# Antibody Fv substitutions against ribosomal silencing factor RsfS

The target is ribosomal silencing factor RsfS from Desulfomicrobiaceae.

Target sequence: MENKMQEIVAWLDGKKGQDIVAMDVSGHTSLCDVVILVTALSARHAQAMAEDLGLYFRQHGWPVLGVEGMALGEWVLLDGGDVVVHVFVDEVRQRYNLEGMYAQAPRLWPRP

Starting design, heavy and light variable domains: VH: EVQLVESGGGLVQPGGSLRLSCAASGFTLRIHVMHWVRQAPGKGLEWVAYIRTIGSKTSYADSVKGRFTISADTSKNTAYLQMNSLRAEDTAVYYCARVLKKLTPGLDYWGQGTLVTVSS VL: DIQMTQSPSSLSASVGDRVTITCRASQSIYNVLAWYQQKPGKAPKLLIYSASTLHSGVPSRFSGSRSGTDFTLTISSLQPEDFATYYCQQGYNKHLTFGQGTKVEIK

Structure prediction before any mutation:
């Protein structure tokens, strides 16, 4: 998981993703083990990054169980089963505050 | 059409065992988080357990921990609840339900329920 | 565990009435709250998720709101099919918890 998370973070950074955060939520939610948050520069950038992320997962043999929010692109979720990646425009990221929601979860990235 | 069908309920003596089944159709159980929720006659809803087969995660309510085991057979698209050391307070209708979506959590589909009665 | 305190436990109302039901969480759960309707002998039906988003097929007379840890379900004009028991449910952590329920009865 740690290496998988680090590879995804590096990939997102290479795609100009902003403010990347990864959290170990395995003790806090039933939905997944790791949540990764990234801010896209625009809705179109979020859509493009999410599409490419799906291909990237497939190339690594990682499951892609679904994608949500692609139509508007303001909040796109890629469901990798044990890892979930949330791609936001900044305004929407601030409104939903998933970082605050998981404030008690161990931070995996940026490193403490 | 999404459908969940519980089965395996019945009358059992205290200390006995039952296995409940939750047969899913219209969706792939493996990619969803599944819950068991129970309701004692005339009472409210009580969460029992969940399973996420991706990553092999389970958790249980304190009231059933150590006595109940949730599992799934993805080849049969079916979840199970093994109930051991049953007590009178376990008497309830047992529902299985699925999580709506990871972006928007909630339990969007529920089965009809199966009644478990624990009585001498 | 996060406790959900739901009130009232029951209420009597007439068709056309505005009905409000409240839930209070014992800690912040952000907007991770769902509302369910349950009729006798039936499974619960999801009405609202994420505190205020209507589930598909739910009539627009139902609405949900949040103020801090207080959550409200409103039925703007009660219909004959709305006489039921309503539950809130937090999904913030792994262990879901439900409110005690509110029975809405014919006056």
């Amino acid at each position: 998981m740690e290496n998988k998370m680090q590879e995804i973070v590096a990939w997102l950074d290479g795609k100009k993703g902003q403010d990347i955060v990864a959290m170990d939520v395995s003790g806090h939610t039933s939905l997944c083990d790791v949540v990764i948050l990234v801010t896209a520069l625009s809705a179109r950038h979020a859509q493009a990054m999410a599409e490419d992320l799906g291909l990237y997962f497939r190339q690594h043999g990682w499951p892609v169980l679904g994608v949500e929010g692609m139509a508007l692109g303001e909040w796109v979720l890629l469901d990798g089963g044990d890892v979930v990646v949330h791609v936001f425009v900044d305004e929407v990221r601030q409104r939903y505050n998933l970082e605050g929601m998981y404030a008690q979860a161990p931070r995996l990235w940026p490193r403490p | 059409e999404v459908q969940l069908v519980e089965s395996g309920g019945g009358l059992v003596q205290p200390g006995g065992s039952l296995r409940l089944s939750c047969a899913a159709s219209g969706f792939t159980l493996r990619i969803h988080v599944m819950h068991w929720v129970r309701q004692a006659p005339g009472k409210g809803l009580e969460w029992v357990a969940y399973i996420r087969t991706i990553g092999s995660k389970t958790s249980y309510a304190d009231s059933v921990k150590g006595r109940f085991t949730i599992s799934a057979d993805t080849s049969k698209n079916t979840a199970y609840l093994q109930m051991n050391s049953l007590r009178a307070e376990d008497t309830a209708v047992y529902y299985c339900a699925r999580v709506l979506k990871k972006l928007t959590p909630g339990l969007d589909y529920w089965g009809q329920g199966t009644l478990v009665t624990v009585s001498s | 565990d996060i406790q959900m305190t739901q009130s009232p436990s029951s209420l009597s109302a007439s068709v056309g009435d505005r009905v409000t039901i409240t839930c209070r969480a014992s800690q912040s759960i952000y907007n991770v709250l769902a509302w369910y309707q349950q009729k006798p002998g039936k499974a619960p039906k999801l009405l609202i998720y994420s505190a205020s988003t209507l589930h598909s097929g739910v009539p627009s007379r139902f609405s949900g709101s949040r103020s801090g840890t207080d959550f409200t379900l409103t039925i703007s004009s009660l219909q004959p099919e709305d006489f039921a028991t309503y539950y809130c449910q937090q999904g913030y952590n792994k262990h879901l918890t439900f409110g005690q329920g509110t029975k809405v009865e014919i006056k």

Every structure and every outcome below is computed: nothing was measured in a laboratory, and each effect was called from a structure prediction model's own judgement of the interface. Residues are numbered sequentially along each chain.

## Heavy Lys57Arg and light Asn93Ser

Heavy Lys57, in CDR-H2, formed a salt bridge with target Asp33. Light Asn93, in CDR-L3, made only slight contact with target His28. The first substitution kept the positive charge, and the second shortened a polar side chain.

The effect of the pair on binding was predicted to be favorable, and both substitutions were carried into the new parent. Arg57 kept the salt bridge with Asp33, and Ser93 still only grazed His28. The contacts hardly changed, so they do not explain the gain or show which substitution brought it.

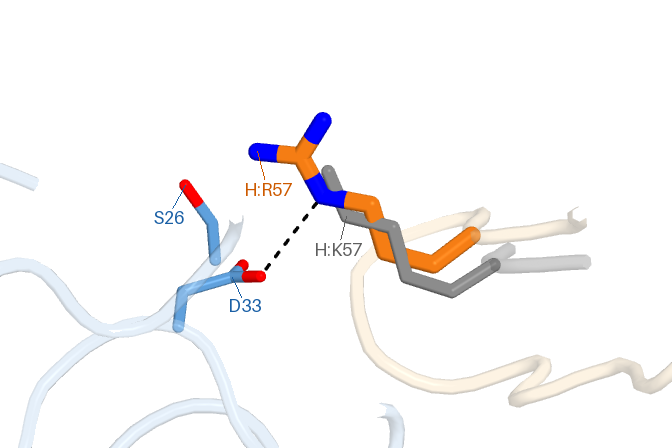
Heavy Lys57Arg near target Ser26 and Asp33, with the old side chain in gray, the new one in orange and the target's residues in blue. In every panel, a dashed line is a polar contact in that particular model; only those that persist from model to model count as bonds in the text.

## Heavy Tyr50Arg, light Tyr92Arg and light Ser93Asp

Heavy Tyr50, in CDR-H2, packed against target Ser30. Light Tyr92, in CDR-L3, packed against target Met101 and hydrogen-bonded to its backbone through the side chain. Its neighbor Ser93 lay at the edge of His28.

This design was likely a far poorer binder than the parent, by prediction, and the parent stood. The model could not place the complex with confidence, so no new contacts can be read. Replacing two aromatic side chains with charged ones may have cost packing, but the three substitutions cannot be separated.

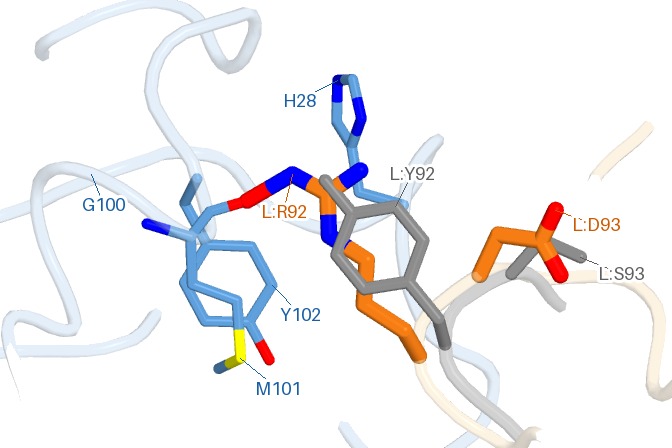
Light Tyr92Arg and Ser93Asp near target His28, Gly100, Met101 and Tyr102.

## Heavy Arg57Ile and light Ser93Trp

Heavy Arg57 held the salt bridge with target Asp33, while light Ser93 had its slight contact with His28. One substitution removed a charge; the other put a large aromatic ring in place of a small side chain.

Predicted binding went down, and by a large margin, so the parent was kept. Ile57 had no steady contact with the target. Trp93 did pack against His28, but heavy Lys101 lost its packing on target Glu68. A likely reason is that uncharged isoleucine could not replace the salt bridge, though the tryptophan may share the blame.

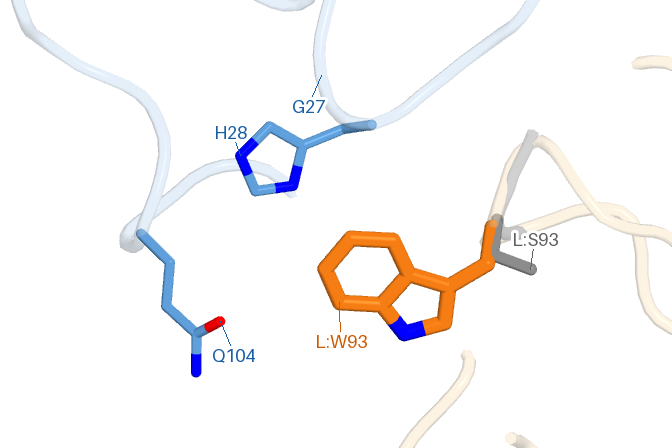
Light Ser93Trp near target Gly27, His28 and Gln104.

## Heavy Lys101Gly and light Val32Leu

Heavy Lys101, in CDR-H3, packed against target Glu68. Light Val32, in CDR-L1, packed against target Met101. Glycine removed the whole lysine side chain, while leucine modestly enlarged a hydrophobic one.

The effect on binding was predicted to be null, and the parent was unchanged. Gly101 was left with a marginal contact to target Leu31, and Leu32 still packed on Met101. Leucine probably served there because it is hydrophobic like valine. The level result suggests that Lys101 contributed little, unless the leucine offset its loss.

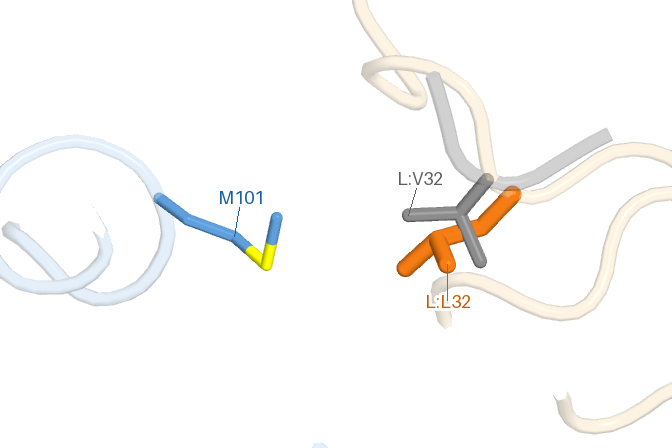
Light Val32Leu beside target Met101.

## Heavy Arg30Phe and light Lys94Ser

Heavy Arg30, in CDR-H1, only brushed target Pro63. Light Lys94, in CDR-L3, packed against target Gly27, Thr29 and Ser30, and its backbone hydrogen-bonded to the backbone of His28.

The model rated this design as likely a poorer binder than the parent, which therefore stayed in place. Phe30 found no steady contact. Ser94 still packed on Thr29 and Ser30 but lost Gly27 and the backbone hydrogen bond, and heavy Val33 no longer packed on target Leu31. The shorter serine probably covered less of the target's loop, although the phenylalanine may also have contributed.

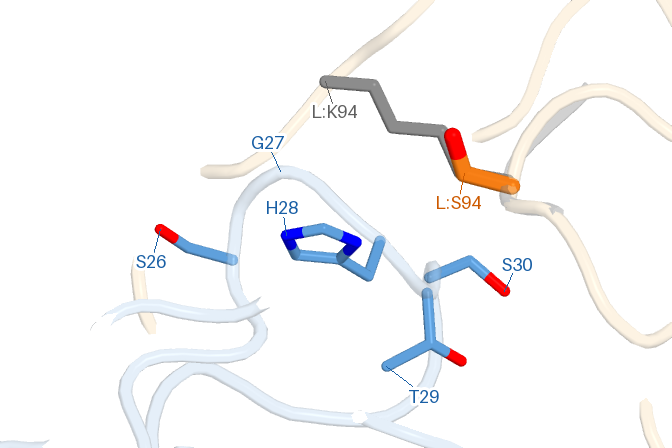
Light Lys94Ser near target Ser26, Gly27, His28, Thr29 and Ser30.

## Heavy Arg52Met, heavy Arg57Gln and light Lys94Arg

Heavy Arg52, in CDR-H2, packed against target Leu31 and Cys32, formed a salt bridge with Asp33, and hydrogen-bonded through its side chain to the backbone of Ser30. Arg57 bridged to the same aspartate. Light Lys94 lay along the target's 27–30 loop.

Binding was predicted to go down sharply, and the parent remained. No reliable placement emerged, so the new contacts are unknown. The likeliest reason is the loss of both positive charges facing Asp33, since methionine and glutamine are neutral. The part played by Lys94Arg is unclear.

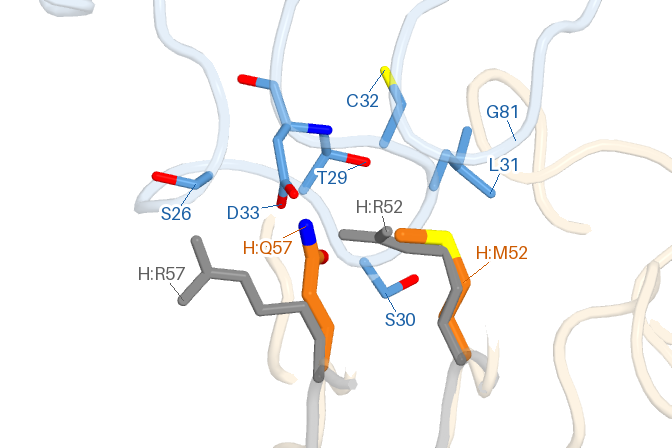
Heavy Arg52Met and Arg57Gln, laid onto the earlier design's pose, near target Ser26, Thr29, Ser30, Leu31, Cys32, Asp33 and Gly81.

## Heavy Val33Met and heavy Arg57Asn

Heavy Val33, in CDR-H1, packed against target Leu31, and Arg57 held its salt bridge with Asp33. Methionine is longer than valine but still hydrophobic; asparagine is shorter than arginine and uncharged.

The predicted effect on binding was unfavorable, and the parent was retained. Met33 packed on both Ser30 and Leu31, but Asn57 scarcely met Asp33. On the light chain, Lys94 gained a side-chain hydrogen bond to the backbone of Ser26 and lost its packing on Ser30, while Val32 came away from Met101. Loss of the charge pair with Asp33 is the simplest explanation, though Met33 was not tested alone.

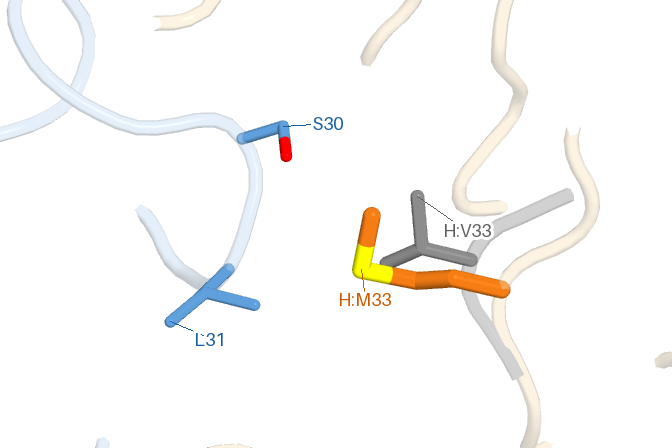
Heavy Val33Met near target Ser30 and Leu31.

## Heavy Thr53Tyr and heavy Lys101Gly

Heavy Thr53, in CDR-H2, had no steady contact with the target. Lys101 packed against Glu68, and glycine was again its replacement.

This design was predicted to be likely on par with the parent, and neither substitution was adopted. Tyr53 made no steady contact either, and Gly101 only skimmed Leu31. Glycine at 101 had now appeared in two level designs with different partners, which suggests that the packing of Lys101 on Glu68 was dispensable.

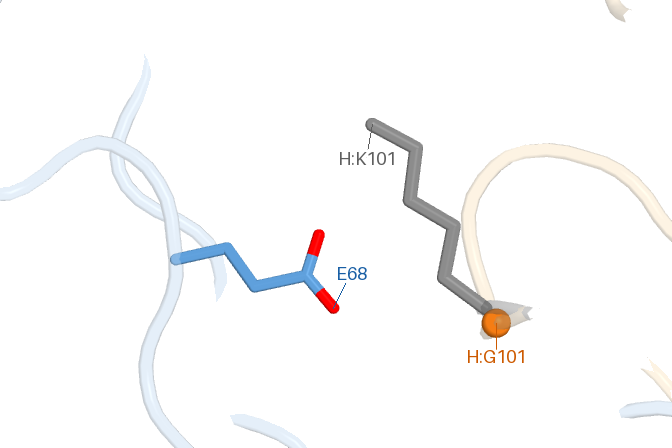
Heavy Lys101Gly beside target Glu68.

## Heavy Val33Ile and heavy Thr104Ser

Heavy Val33 packed against target Leu31. Thr104, in CDR-H3, had no steady contact. Both substitutions were conservative: a slightly larger hydrophobic side chain and a slightly smaller polar one.

Binding was predicted to go up, and Ile33 and Ser104 joined the parent. Ile33 still packed on Leu31, and Ser104 remained without steady contact. Elsewhere, heavy Arg57 added packing on Asp33, and light Tyr30 gained a side-chain hydrogen bond to the backbone of Met101, while light Val32 lost its packing there. Isoleucine's extra bulk may have suited Leu31, but the pair was not separated.

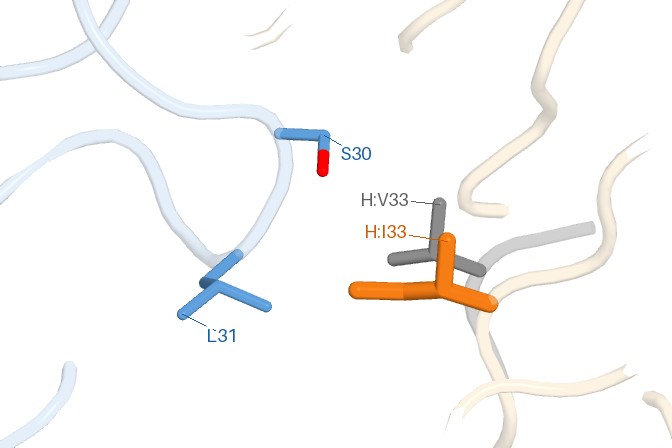
Heavy Val33Ile near target Ser30 and Leu31.

## Heavy Ile31Leu and heavy Tyr50Leu

Heavy Ile31, in CDR-H1, packed against target Leu65, and Tyr50 packed against Ser30. Leucine replaced both, keeping one side chain hydrophobic and removing the aromatic ring from the other.

The predicted effect on binding was null, so the parent carried on unaltered. Leu31 still packed on Leu65, and Leu50 on Ser30. Both contacts apparently needed only a hydrophobic side chain of moderate size, with no requirement for an aromatic ring at 50.

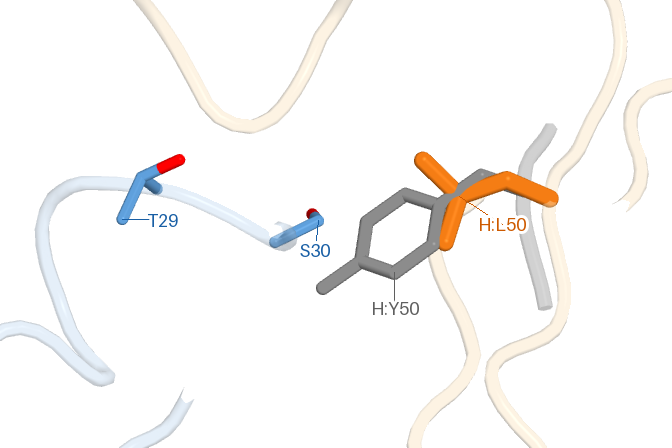
Heavy Tyr50Leu near target Thr29 and Ser30.

## Heavy Arg52Ile, heavy Ile54Val and heavy Leu103His

Heavy Arg52 had its salt bridge with Asp33, its hydrogen bond to the backbone of Ser30, and packing on Leu31 and Cys32. Ile54, also in CDR-H2, packed against target Leu65 and Gly81. Leu103, in CDR-H3, packed against Glu68, Trp75 and Leu77, and its backbone hydrogen-bonded to Glu68.

The model made this design likely a much poorer binder than the parent, which was kept. It gave no trustworthy pose from which to read new contacts. Losing the charge of Arg52 and putting polar histidine where leucine had met Trp75 and Leu77 are both plausible causes, but they cannot be told apart.

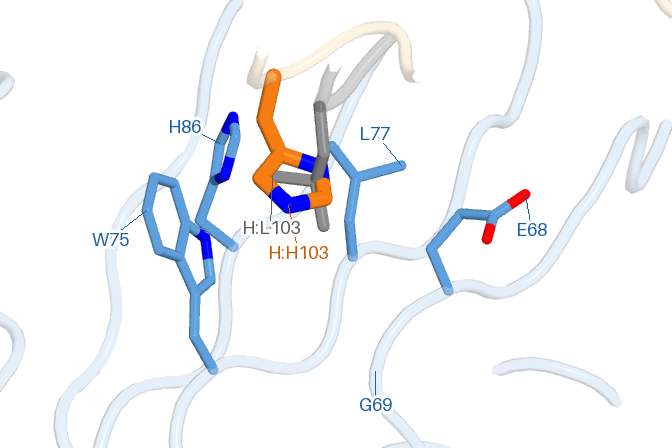
Heavy Leu103His near target Glu68, Gly69, Trp75, Leu77 and His86.

## Heavy Leu100Met, heavy Lys101Ser and light Val32Asn

Heavy Leu100, in CDR-H3, had no steady contact with the target. Its neighbor Lys101 packed against Glu68. Light Val32 now made only a glancing contact with Met101.

Binding was predicted to go up, and all three substitutions entered the parent. Ser101 hydrogen-bonded to Glu68, Met100 still had no steady contact, and Asn32 touched Met101 as lightly as valine had. Arg57 lost its packing on Asp33 but not its salt bridge. The small polar serine may have suited Glu68, though the gain belongs to the three together.

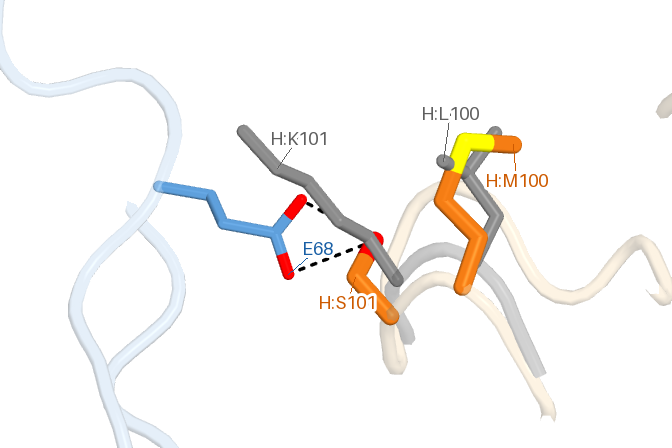
Heavy Lys101Ser and Leu100Met near target Glu68.

## Heavy Ile31Asn, heavy Arg57Lys and heavy Ser101Gly

Heavy Ile31 packed against Leu65, Arg57 bridged to Asp33, and Ser101 hydrogen-bonded to Glu68.

The effect on binding was predicted to be null, and the parent held. Asn31 still packed on Leu65, and Lys57 kept the salt bridge. Gly101, with no side chain to offer, barely reached Glu68. Ile54 gained packing on target Asp82, while heavy Pro105 lost its packing on Leu31. Lysine probably sufficed at 57 because it carries the same charge as arginine.

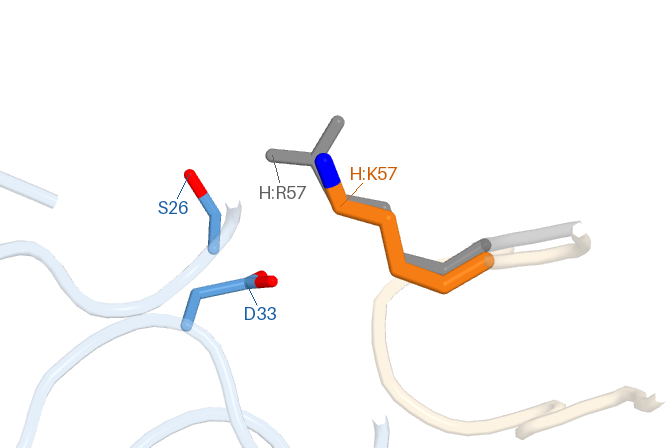
Heavy Arg57Lys near target Ser26 and Asp33.

## Heavy Thr28Ile and heavy Ile33Val

Heavy Thr28, in CDR-H1, had no steady contact with the target. Ile33 packed against Leu31, and valine returned that position to its starting residue.

This design was likely on par with the parent, by prediction, and the parent was not changed. Ile28 made no steady contact, Val33 still packed on Leu31, and Arg57 regained packing on Asp33. Valine and isoleucine are both hydrophobic and close in size, which probably explains why either served.

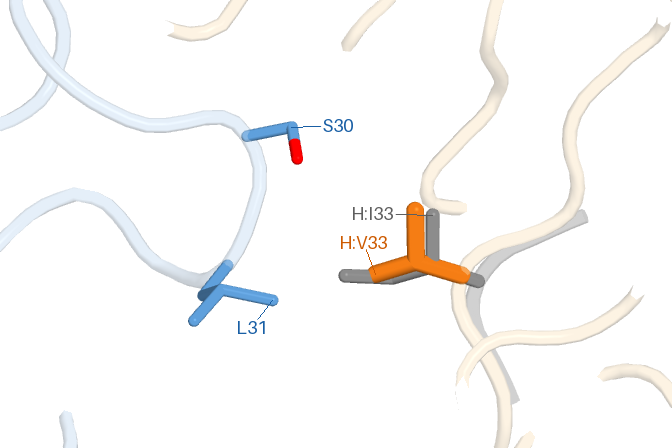
Heavy Ile33Val near target Ser30 and Leu31.

## Heavy Ile54Leu and heavy Arg57Tyr

Heavy Ile54 packed against Leu65 and Gly81, and Arg57 held the salt bridge with Asp33.

Predicted binding went down, and the parent was left as it was. Leu54 packed on Pro63 and Leu65 but no longer on Gly81. Tyr57 packed on Asp33 and hydrogen-bonded to it, and light Lys94 gained packing on His28. A neutral tyrosine probably made up only part of the lost charge pairing, though the change at 54 may also have counted.

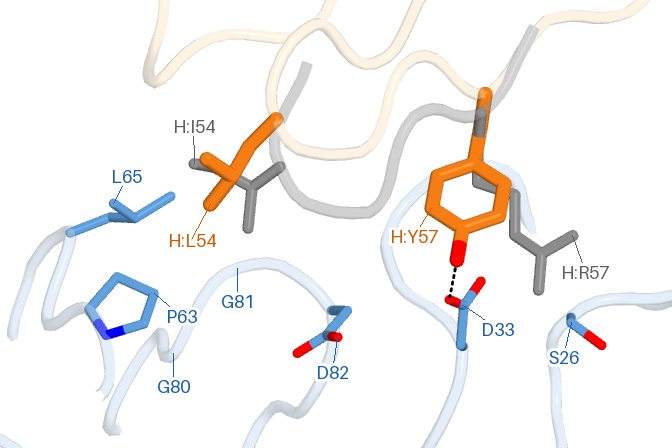
Heavy Ile54Leu and Arg57Tyr near target Ser26, Asp33, Pro63, Leu65, Gly80, Gly81 and Asp82.

## The best design

The overall best was the parent carrying heavy Val33Ile, Lys57Arg, Leu100Met, Lys101Ser and Thr104Ser, with light Val32Asn and Asn93Ser. It was predicted to be far better than the starting design, with a confidently modelled interface.

Final design, heavy and light variable domains: VH: EVQLVESGGGLVQPGGSLRLSCAASGFTLRIHIMHWVRQAPGKGLEWVAYIRTIGSRTSYADSVKGRFTISADTSKNTAYLQMNSLRAEDTAVYYCARVMSKLSPGLDYWGQGTLVTVSS VL: DIQMTQSPSSLSASVGDRVTITCRASQSIYNNLAWYQQKPGKAPKLLIYSASTLHSGVPSRFSGSRSGTDFTLTISSLQPEDFATYYCQQGYSKHLTFGQGTKVEIK

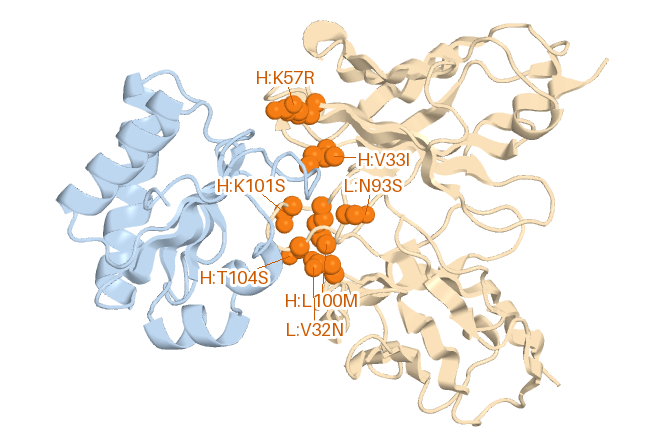
The whole final complex, with the target in pale blue, the binder in pale orange and the side chains that differ from the start as orange spheres.

## What this target wants from a binder

The predictions favor positive charge facing target Asp33. At heavy 57, arginine and lysine both kept the salt bridge, while every design with a neutral residue there fell, always with another substitution present. Arginine at heavy 52 deserves the same protection: both designs that lost it fell far, again in company.

Small or medium hydrophobic side chains suit heavy 33, against Leu31, and heavy 54, against Leu65. Leucine at heavy 103, against Trp75 and Leu77, is best kept, although its one replacement was not tested alone. Heavy Lys102, which pairs with Asp79, was never varied, so its importance is only inferred from its contacts.

On the light chain, the predictions favor keeping Tyr92 by Met101 and Lys94 along the 27–30 loop, with the doubt that comes from grouped substitutions. Heavy 31, heavy 101 and light 32 tolerated varied side chains. What to avoid is neutral residues facing Asp33 and, more tentatively, arginine in place of the tyrosines at heavy 50 and light 92, or bulk or negative charge at light 93.